The target is the SH3 domain-containing protein from Sphingomonadales, and the binder is an antibody Fv that meets it with both its heavy chain (HC) and its light chain (LC). The site sets a mixed chemical problem. Much of it is aliphatic: L17, V19, V20, V45, L65 and V75 offer greasy surface and no polar handle. Glycines and prolines (G39, G43, G62, P42, P61) add little side chain to grip, so the target's backbone matters there. Charge is sparse, with D44 on one side of the balance and R37 and R76 on the other. A binder therefore has to cover apolar surface while still satisfying a few polar groups. Every structure and every binding outcome described here is a computer prediction, and none has been measured.

Sequence of the target: MRLADRVFAPHYAAPVLMVVSRATALRAARESDSDVRTGLVPGDVFEVFELAGGNAWGKAPGCGLVGYLDETALVRASS

Sequence of the starting binder, the first parent: VH: QVQLQQPGAELVKPGASVKLSCKASGYTSNLYSMNWVKQRPGQGLEWIGNIIPILDMINYNERFKSKATLTVDTSSSTAYMQLSSLTSDDSAVYYCARLDLIDQALDYWGQGTLVTVSA VL: EIVMTQAAPSVPVTPGESVSISCRSSKSLLLSSGYARLYWFLQRPGQSPQLLIYRLSNRYSGVPDRFSGSGSGTAFTLRISRVEAEDVGVYYCLQGTDTPYTFGAGTKLELK

Folding the sequences together gives this model.
């Protein structure tokens, strides 16, 4: 799912809250074999800045870390 | 401020079932888990399980998996726990407790429902 | 299942003293980020548990600053400086890292 369908503009890329639905790794880079910064568990909230290439780029507010995780491990926070 | 309302007491017969309610009121969000906790008189706390409505996820403590059934009605902001095949070991206070998924605080507790199982 | 152990069932205290309540886990509660989902609660007689500390060391809103949480790995401590009469009750630790979530057996704080 795309967070935005328009050309990039920094101020409109506001984060979207999502919830981790299965255990997953928050990684340092887009590559699936990049260093793991932390594990996330079901129920953790993730602030998504960008969804691209099968990854979510964002911030885990509970621990303050930024990184990449598998976007299929996320569910939208509200509809 | 969030408040969790539980009935004060339930008197039930052995072998019956009871469905305990936990109604949330005040300012609330859908980013929560609702947890259920058992406390026998004069004893400690046991976690029964929780429900995370946004994920359609229910987690049970294995010790309670055949005893408790957790559900939620999001339209009425009410969580339920059904206890089946009641015995005297089920006589206890049952709390609901709400965990905020954003900060992980387990901060709002109901006043508890005293379940008494007697012949 | 992670077992949480509070070795002391009760601790007598004189008002104004400082006290520490210990809790140990059977498995490390640290995430790779270096913090644990460890909670401390106070239950006063006839009341629901009330949250004091969440995620290891975060003091909940309205909790006096004489309460503090610390620890790492498998050993955790709730410190209460300058104990007051209102602090009497049973203190429970809880781990919320792995399901099932598990409580310690509780430590009763009693006035001498």
């Amino acid at each position: 799912m795309r967070l935005a369908d328009r050309v990039f503009a920094p101020h409109y890329a506001a984060p979207v809250l999502m919830v981790v639905s299965r255990a997953t790794a928050l990684r340092a880079a887009r590559e699936s074999d990049s260093d793991v910064r932390t594990g996330l568990v079901p129920g953790d909230v993730f602030e998504v800045f960008e969804l691209a290439g099968g990854n979510a780029w964002g911030k885990a507010p509970g621990c303050g870390l930024v990184g990449y995780l598998d976007e299929t491990a996320l569910v939208r926070a509200s509809s | 401020q969030v408040q969790l309302q539980q009935p004060g007491a339930e008197l039930v017969k052995p072998g019956a079932s009871v469905k305990l309610s936990c109604k949330a009121s005040g300012y609330t969000s859908n980013l929560y888990s609702m947890n259920w906790v058992k406390q026998r008189p004069g004893q400690g706390l046991e976690w029964i399980g929780n429900i995370i409505p946004i994920l359609d996820m229910i987690n049970y403590n294995e010790r309670f998996k055949s005893k408790a059934t957790l559900t939620v009605d999001t339209s009425s902001s009410t969580a339920y726990m059904q206890l089946s095949s009641l015995t005297s070991d089920d006589s206890a206070v049952y709390y609901c407790a709400r965990l905020d998924l954003i900060d992980q605080a387990l901060d709002y507790w109901g006043q508890g429902t005293l379940v008494t199982v007697s012949a | 299942e992670i077992v949480m152990t509070q070795a002391a069932p009760s601790v007598p205290v004189t008002p104004g003293e400082s006290v520490s309540i210990s809790c140990r886990s059977s498995k490390s509660l640290l995430l790779s980020s270096g913090y644990a989902r460890l909670y401390w609660f106070l239950q006063r007689p006839g009341q629901s548990p009330q949250l004091l500390i969440y995620r290891l060391s975060n003091r909940y809103s309205g909790v006096p600053d004489r309460f503090s949480g610390s620890g790492s790995g498998t050993a955790f401590t709730l410190r209460i400086s300058r104990v007051e009469a209102e602090d009497v009750g049973v203190y429970y630790c809880l781990q919320g890292t792995d399901t099932p979530y598990t409580f310690g057996a509780g430590t009763k704080l009693e006035l001498k």

Residues are numbered sequentially along each chain as shown, not by an antibody scheme. In the starting model, HC L31, I54, L55 and M57 cover the aliphatic surface around target V19, P42 and A77, and HC L101 rests against target G43. On the light chain, Y35 lies against target G62 and C63, R37 forms a salt bridge with target D44, and R55 hydrogen-bonds to the backbone of G62.

The first variant carries LC S33K/R55K, in CDR-L1 and CDR-L2. Should S33K/R55K be made, recognition of the target is predicted to improve, and this variant becomes the parent. S33 had used its backbone to hydrogen-bond to target T38; K33 has no lasting contact. K55 keeps the bond to the backbone of G62 that R55 made. New contacts appear on the heavy chain, where I102 meets target V45 and P61 and Q104 hydrogen-bonds to D44. These may account for the gain, but the two swaps are not separated.

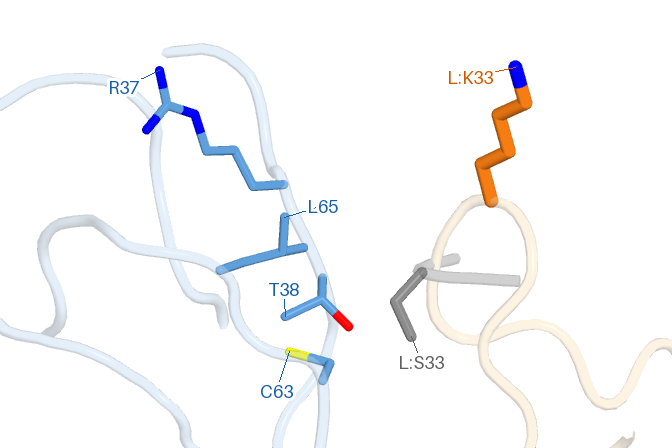
LC S33K, with the old side chain in gray, the new one in orange and target residues R37, T38, C63 and L65 in blue. Throughout, dashed lines are the polar contacts of just the one model drawn; some don't hold up in repeat predictions, and the text doesn't count them.

The next variant has two swaps in CDR-L1, LC Y35T/R37H. As long as Y35T/R37H is included, the binder is predicted to underperform the parent, which is retained. T35 only grazes G62 and C63, where Y35 lay against both, and H37 replaces the salt bridge to D44 with a hydrogen bond. HC I102 also loses V45 and P61. A likely reason is that a small polar side chain covers less surface than tyrosine, while histidine carries less positive charge than arginine; the pair does not show which matters more.

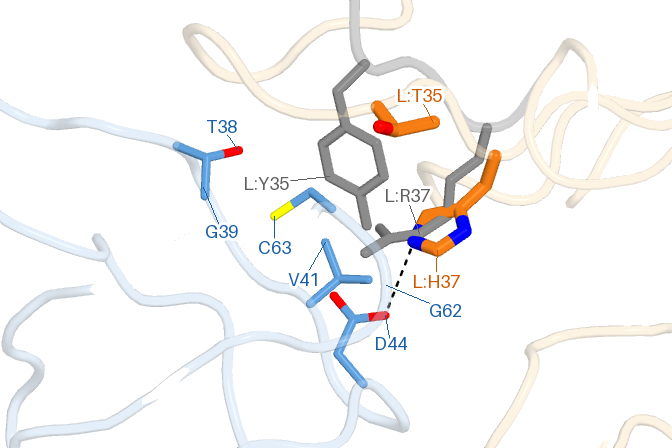
LC Y35T/R37H beside target residues T38, G39, V41, D44, G62 and C63.

In CDR-H3, it is HC I102T that is being evaluated, and the resulting binder is predicted to be about as tight a binder of the target as the parent, which stays in place. I102 touched both V45 and P61; T102 keeps only P61. Threonine is smaller and more polar than isoleucine, yet the model registers no clear penalty, so the V45 contact appears dispensable in this setting.

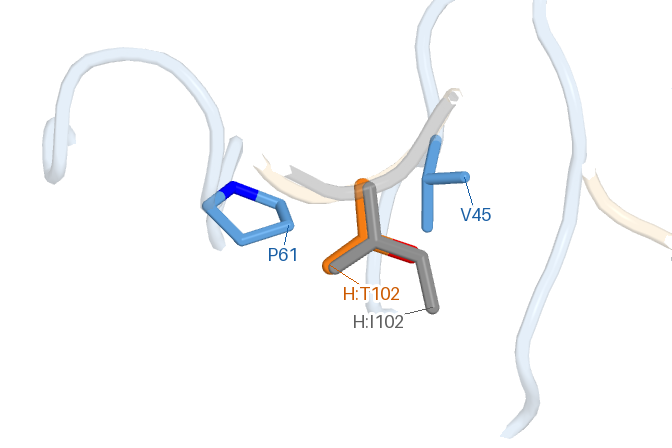
HC I102T beside target residues V45 and P61.

The following variant combines HC L31K in CDR-H1 with L55R in CDR-H2. When you put L31K/L55R into the binder, predicted affinity for the target falls, and the parent is unchanged. L31 sat against A77, whereas K31 reaches L17. L55 covered V19, V20, S21 and P42, whereas R55 covers V19 and V75. HC M57 loses P42 as well, although I52 gains G43 and I54 gains a backbone-to-backbone hydrogen bond with S78. The loss is consistent with placing two positive charges on largely apolar surface, but it cannot be assigned to either swap.

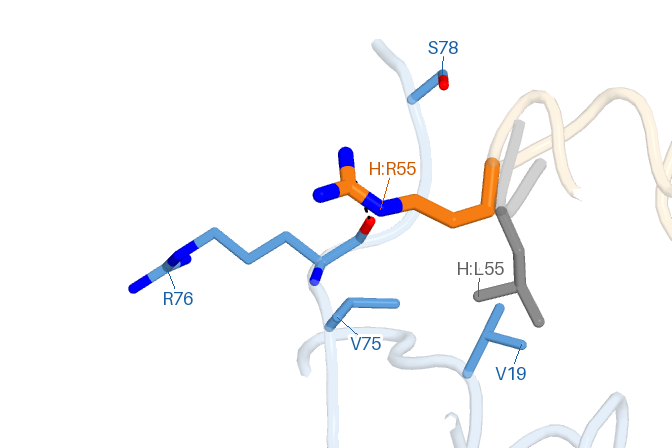
HC L55R, with the old binder laid onto the new pose, beside target residues V19, V75, R76 and S78.

A single swap in CDR-H2 comes next, HC I54W. It may render the binder, relative to the parent, far less potent at binding the target, according to the prediction, and it is not carried forward. I54 rested against V19 and A77. W54 loses both and contributes only a hydrogen bond from its own backbone to S78. Around it, HC L31 lets go of A77, and L55 and M57 both lose P42. The probable cause is size: the bulky indole seems not to fit where isoleucine did.

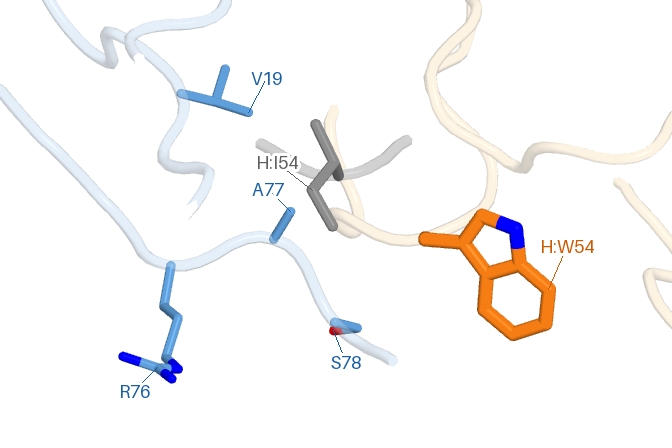
HC I54W beside target residues V19, R76, A77 and S78.

The light chain is then changed at one position in CDR-L1, LC Y35D. With Y35D, the binder is predicted to hold the target less firmly, and the parent remains. The contacts Y35 made with G62 and C63 give way to slight ones with T38 and C63. HC L31 also loses A77 and I102 loses P61, against a single gain, L55 on V75. Aspartate is charged and has no ring, which probably suits this surface poorly. Because the swap is made alone, the loss belongs to it.

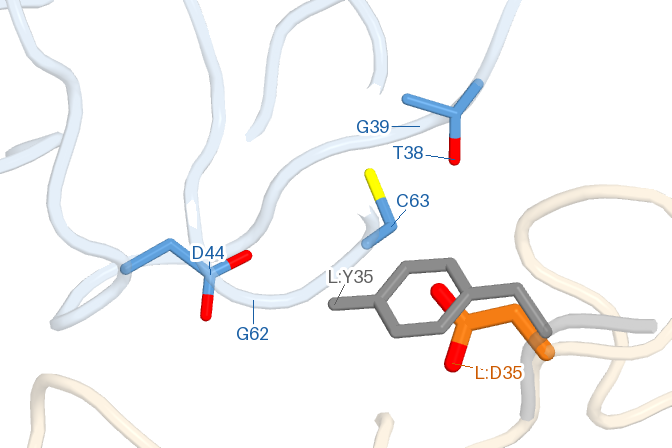
LC Y35D beside target residues T38, G39, D44, G62 and C63.

The next variant joins HC L55F in CDR-H2 to I102V in CDR-H3. Should L55F/I102V be made, recognition of the target is predicted to deteriorate sharply, so the parent stands. The whole binder settles differently on the target. F55 touches M18, V19, R76 and A77 instead of V19, V20, S21 and P42, and V102 exchanges its contacts with V45 and P61 for a backbone-to-backbone hydrogen bond with G62. HC L31, I54 and M57 each lose a contact. The larger phenylalanine may be what displaces the binder, though the pair leaves this unproven.

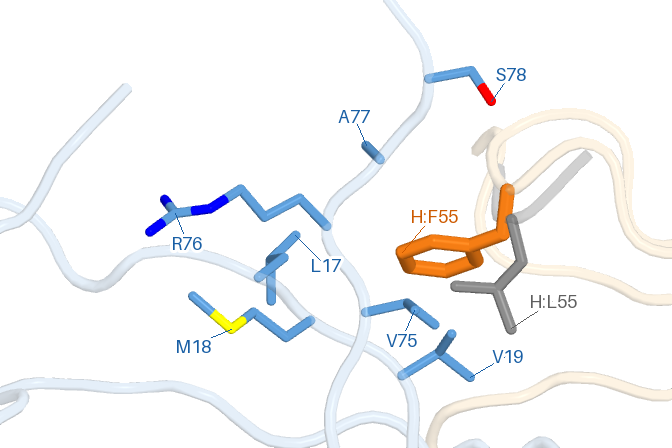
HC L55F, with the old binder laid onto the new pose, beside target residues L17, M18, V19, V75, R76, A77 and S78.

Two light-chain loops change together in LC Y35S/T97F, in CDR-L1 and CDR-L3. As long as Y35S/T97F is included, the binder is predicted to underperform the parent, which is kept. S35 retains only a faint contact with C63, and F97 comes no closer to V41 than T97 did. Nearby, LC L31 loses its hydrogen bonds to T38 and G39, and S32 moves off T38. Serine's small, polar side chain plausibly covers too little here, although T97F could also contribute.

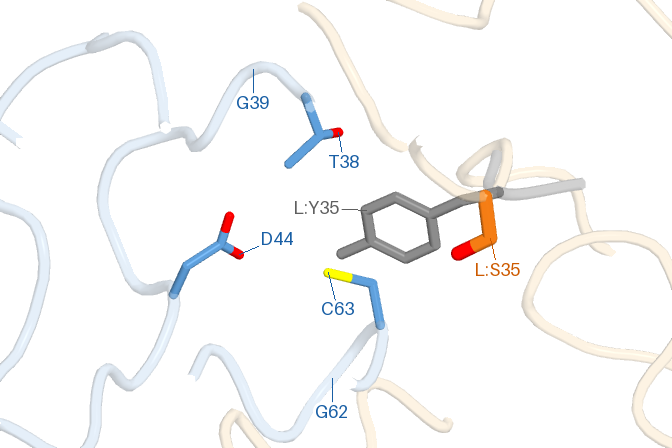
LC Y35S beside target residues T38, G39, D44, G62 and C63.

On the heavy chain, it is N30L/Q104S, in CDR-H1 and CDR-H3, that is being evaluated, and the resulting binder is predicted to be a looser binder of the target than the parent, which is retained. N30 makes only slight contact with S78 in the parent, and L30 makes none that lasts. Q104 hydrogen-bonds to D44, while S104 merely brushes it. Serine's shorter side chain may explain the lost bond. HC L31 also gives up A77, and the share of each swap is unresolved.

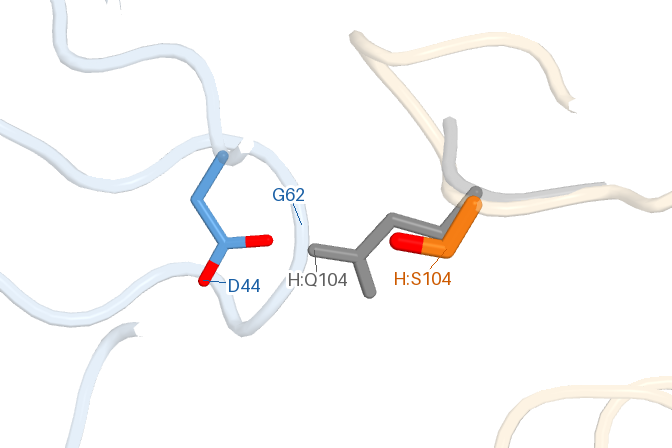
HC Q104S beside target residues D44 and G62.

A lone CDR-L1 swap follows, LC R37Y. When you put R37Y into the binder, predicted affinity for the target rises, and this variant becomes the parent. The salt bridge between R37 and D44 disappears, but Y37 hydrogen-bonds to D44 and also lies against V41 and D44. HC L55 gains V75, Q104 now bonds to the backbone of G43, and I102 loses P61. Tyrosine probably helps by being both aromatic and polar, adding apolar cover without abandoning the aspartate.

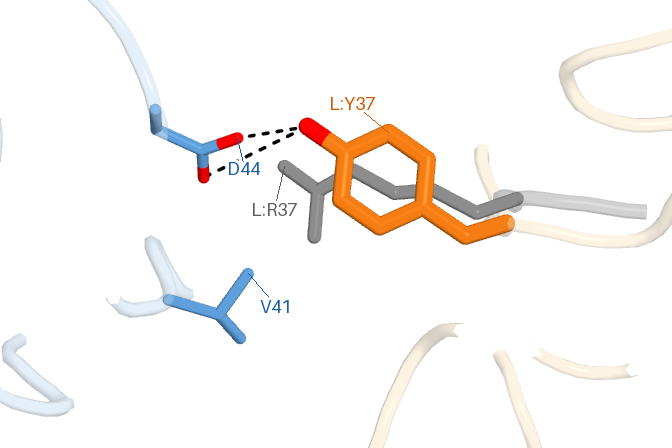
LC R37Y beside target residues V41 and D44.

The next variant is HC L101G/LC Y37R, which alters CDR-H3 and returns position 37 to its original arginine. L101G/Y37R may render the binder, relative to the parent, more potent at binding the target, the model predicts, and it becomes the new parent. L101 touched G43; G101 forms a backbone-to-backbone hydrogen bond with V45. R37 regains its salt bridge with D44. HC L31 now reaches V45, and I52 reaches P42 and G43. Glycine, with no side chain, may let the heavy chain sit closer. The new parent differs from the one before R37Y only by L101G, and it ranks above it, so glycine appears favorable when arginine is at LC 37.

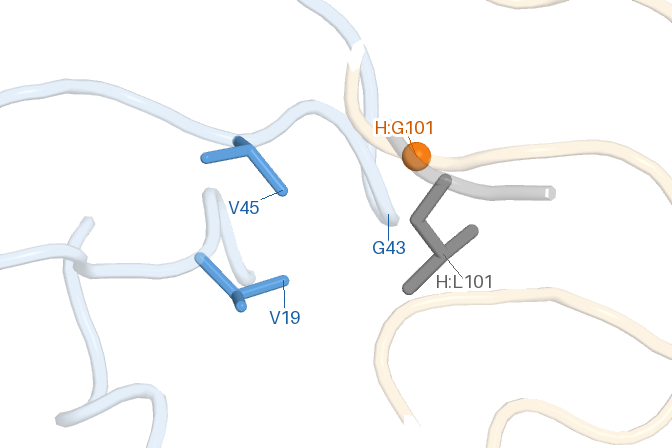
HC L101G beside target residues V19, G43 and V45.

Leucine returns in HC G101L/LC Y35P, which spans CDR-H3 and CDR-L1. With G101L/Y35P, the binder is predicted to hold the target far less firmly, and the parent is kept. L101 goes back to G43 and loses the backbone bond with V45, while P35 stays against C63 just as Y35 did. HC L31 loses V45 and I52 loses P42. The bulk of leucine is the likelier cause, since the contact at LC 35 survives, but this pair alone cannot settle it.

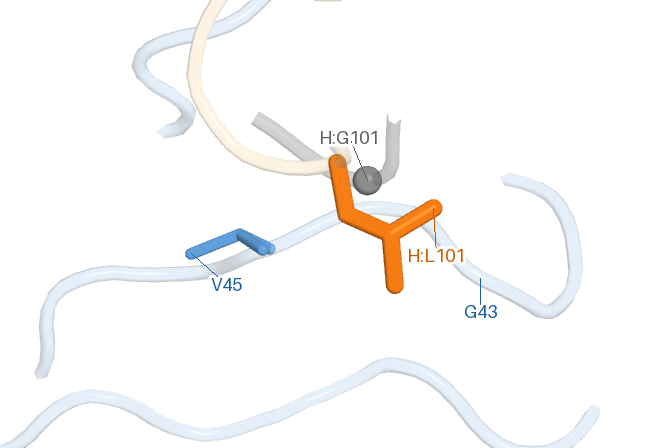
HC G101L beside target residues G43 and V45.

The same proline appears in LC S32G/Y35P, both swaps in CDR-L1. Should S32G/Y35P be made, recognition of the target is predicted to continue nearly unaltered, and the parent stays. S32 hydrogen-bonded to T38 and lay against it; G32 only skims V36, R37 and T38 of the target. P35 barely reaches C63. In partial exchange, LC K33 and G34 form backbone-to-backbone hydrogen bonds with target R37, and HC L55 gains P42. These new contacts may offset the lost ones.

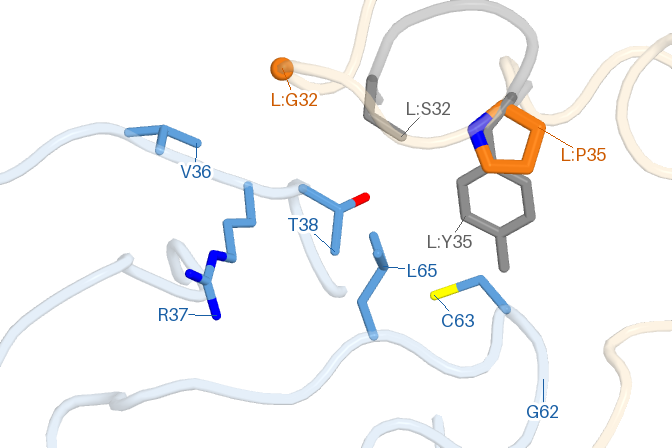
LC S32G/Y35P beside target residues V36, R37, T38, G62, C63 and L65.

Two heavy-chain residues are trimmed in HC L31V/I52V, in CDR-H1 and CDR-H2. As long as L31V/I52V is included, the binder is predicted to underperform the parent, which is unchanged. L31 touched V45 and A77; V31 touches V19 and V45. I52 lay against P42 and G43, but V52 only grazes G43. HC L55 picks up P42. Valine is smaller than either residue it replaces, so reduced apolar cover is a reasonable explanation, without showing which position matters more.

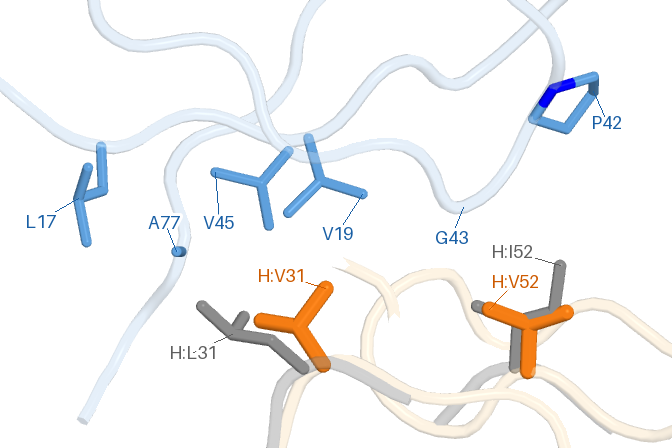
HC L31V/I52V beside target residues L17, V19, P42, G43, V45 and A77.

Both chains change in HC M57S/LC K55D, each in its second CDR. It is M57S/K55D that is being evaluated, and the resulting binder is predicted to be a far looser binder of the target than the parent, which is retained. M57 covered P42, and S57 makes no lasting contact. K55 hydrogen-bonded to the backbone of G62, and D55 hardly meets it. HC L31 loses V45, I52 loses P42, and G101 loses its backbone bond with V45. Swapping apolar bulk for a small polar group, and a long positive side chain for a short negative one, may both contribute.

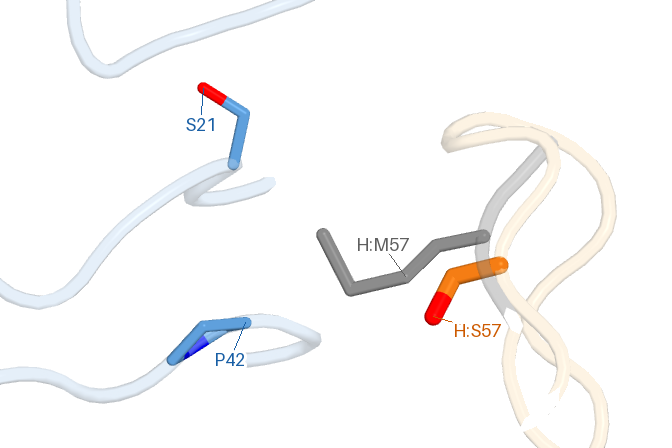
HC M57S beside target residues S21 and P42.

The next variant pairs HC L31F in CDR-H1 with LC S32G in CDR-L1. When you put L31F/S32G into the binder, predicted affinity for the target holds at about the same level, and the parent is not replaced. F31 keeps V45 and A77 and adds L17 and V19. G32 gives up the hydrogen bond to T38 and keeps only light contact with R37 and T38 of the target. The larger aromatic surface may balance what the glycine loses, though the pair cannot prove it.

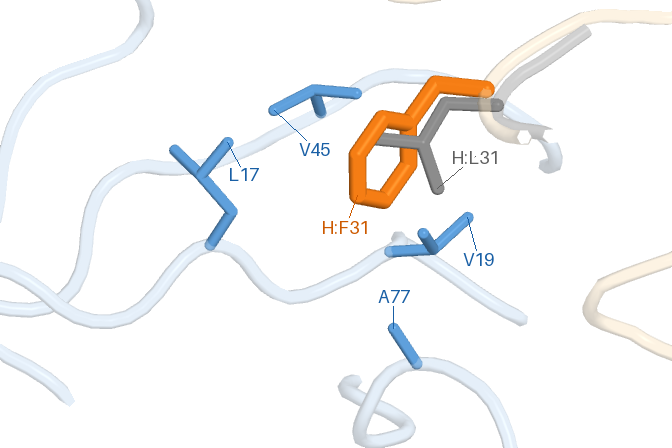
HC L31F beside target residues L17, V19, V45 and A77.

The best design of the series is therefore the variant made by L101G/Y37R. It differs from the starting binder by LC S33K, LC R55K and HC L101G, and it is predicted to bind far better than that start.

Sequence of the final design: VH: QVQLQQPGAELVKPGASVKLSCKASGYTSNLYSMNWVKQRPGQGLEWIGNIIPILDMINYNERFKSKATLTVDTSSSTAYMQLSSLTSDDSAVYYCARLDGIDQALDYWGQGTLVTVSA VL: EIVMTQAAPSVPVTPGESVSISCRSSKSLLLSKGYARLYWFLQRPGQSPQLLIYKLSNRYSGVPDRFSGSGSGTAFTLRISRVEAEDVGVYYCLQGTDTPYTFGAGTKLELK

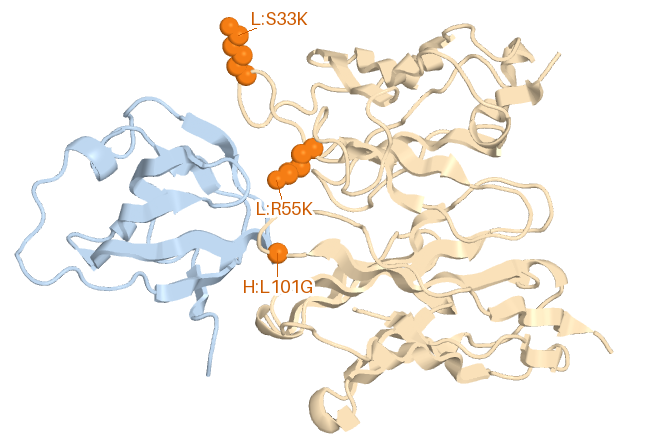
The whole final complex, with the target in pale blue, the binder in pale orange and the side chains that differ from the start as orange spheres.

What this target wants from a binder, as far as the predictions go, is a fitted apolar heavy chain and a light chain that supplies the polar contacts. In CDR-H2, the predictions favor isoleucine at HC 54, where tryptophan alone is very costly. They also favor keeping leucine at 55, isoleucine at 52 and methionine at 57, though the changes there were tested only in pairs. HC 31 appears to want a sizable apolar side chain: leucine serves, phenylalanine is tolerated alongside LC S32G, and lysine and valine appear only in weaker pairs. HC 101 favors glycine over leucine when LC 37 is arginine, and HC 102 accepts threonine.

On the light chain, position 37 should engage D44. Arginine does so by charge and tyrosine by a hydrogen bond with added packing, but tyrosine was never tried together with HC G101. At LC 55, a long, positively charged side chain that reaches the backbone of G62 is favored, and aspartate is suspect. LC 35 does best without small polar or acidic replacements; tyrosine is the safe choice, and proline is tolerated alongside S32G. LC 32 itself looks forgiving, since glycine there accompanies two level results. The main things to avoid are oversized side chains in CDR-H2, charge placed against the valines, and the loss of polar partners for D44 and G62.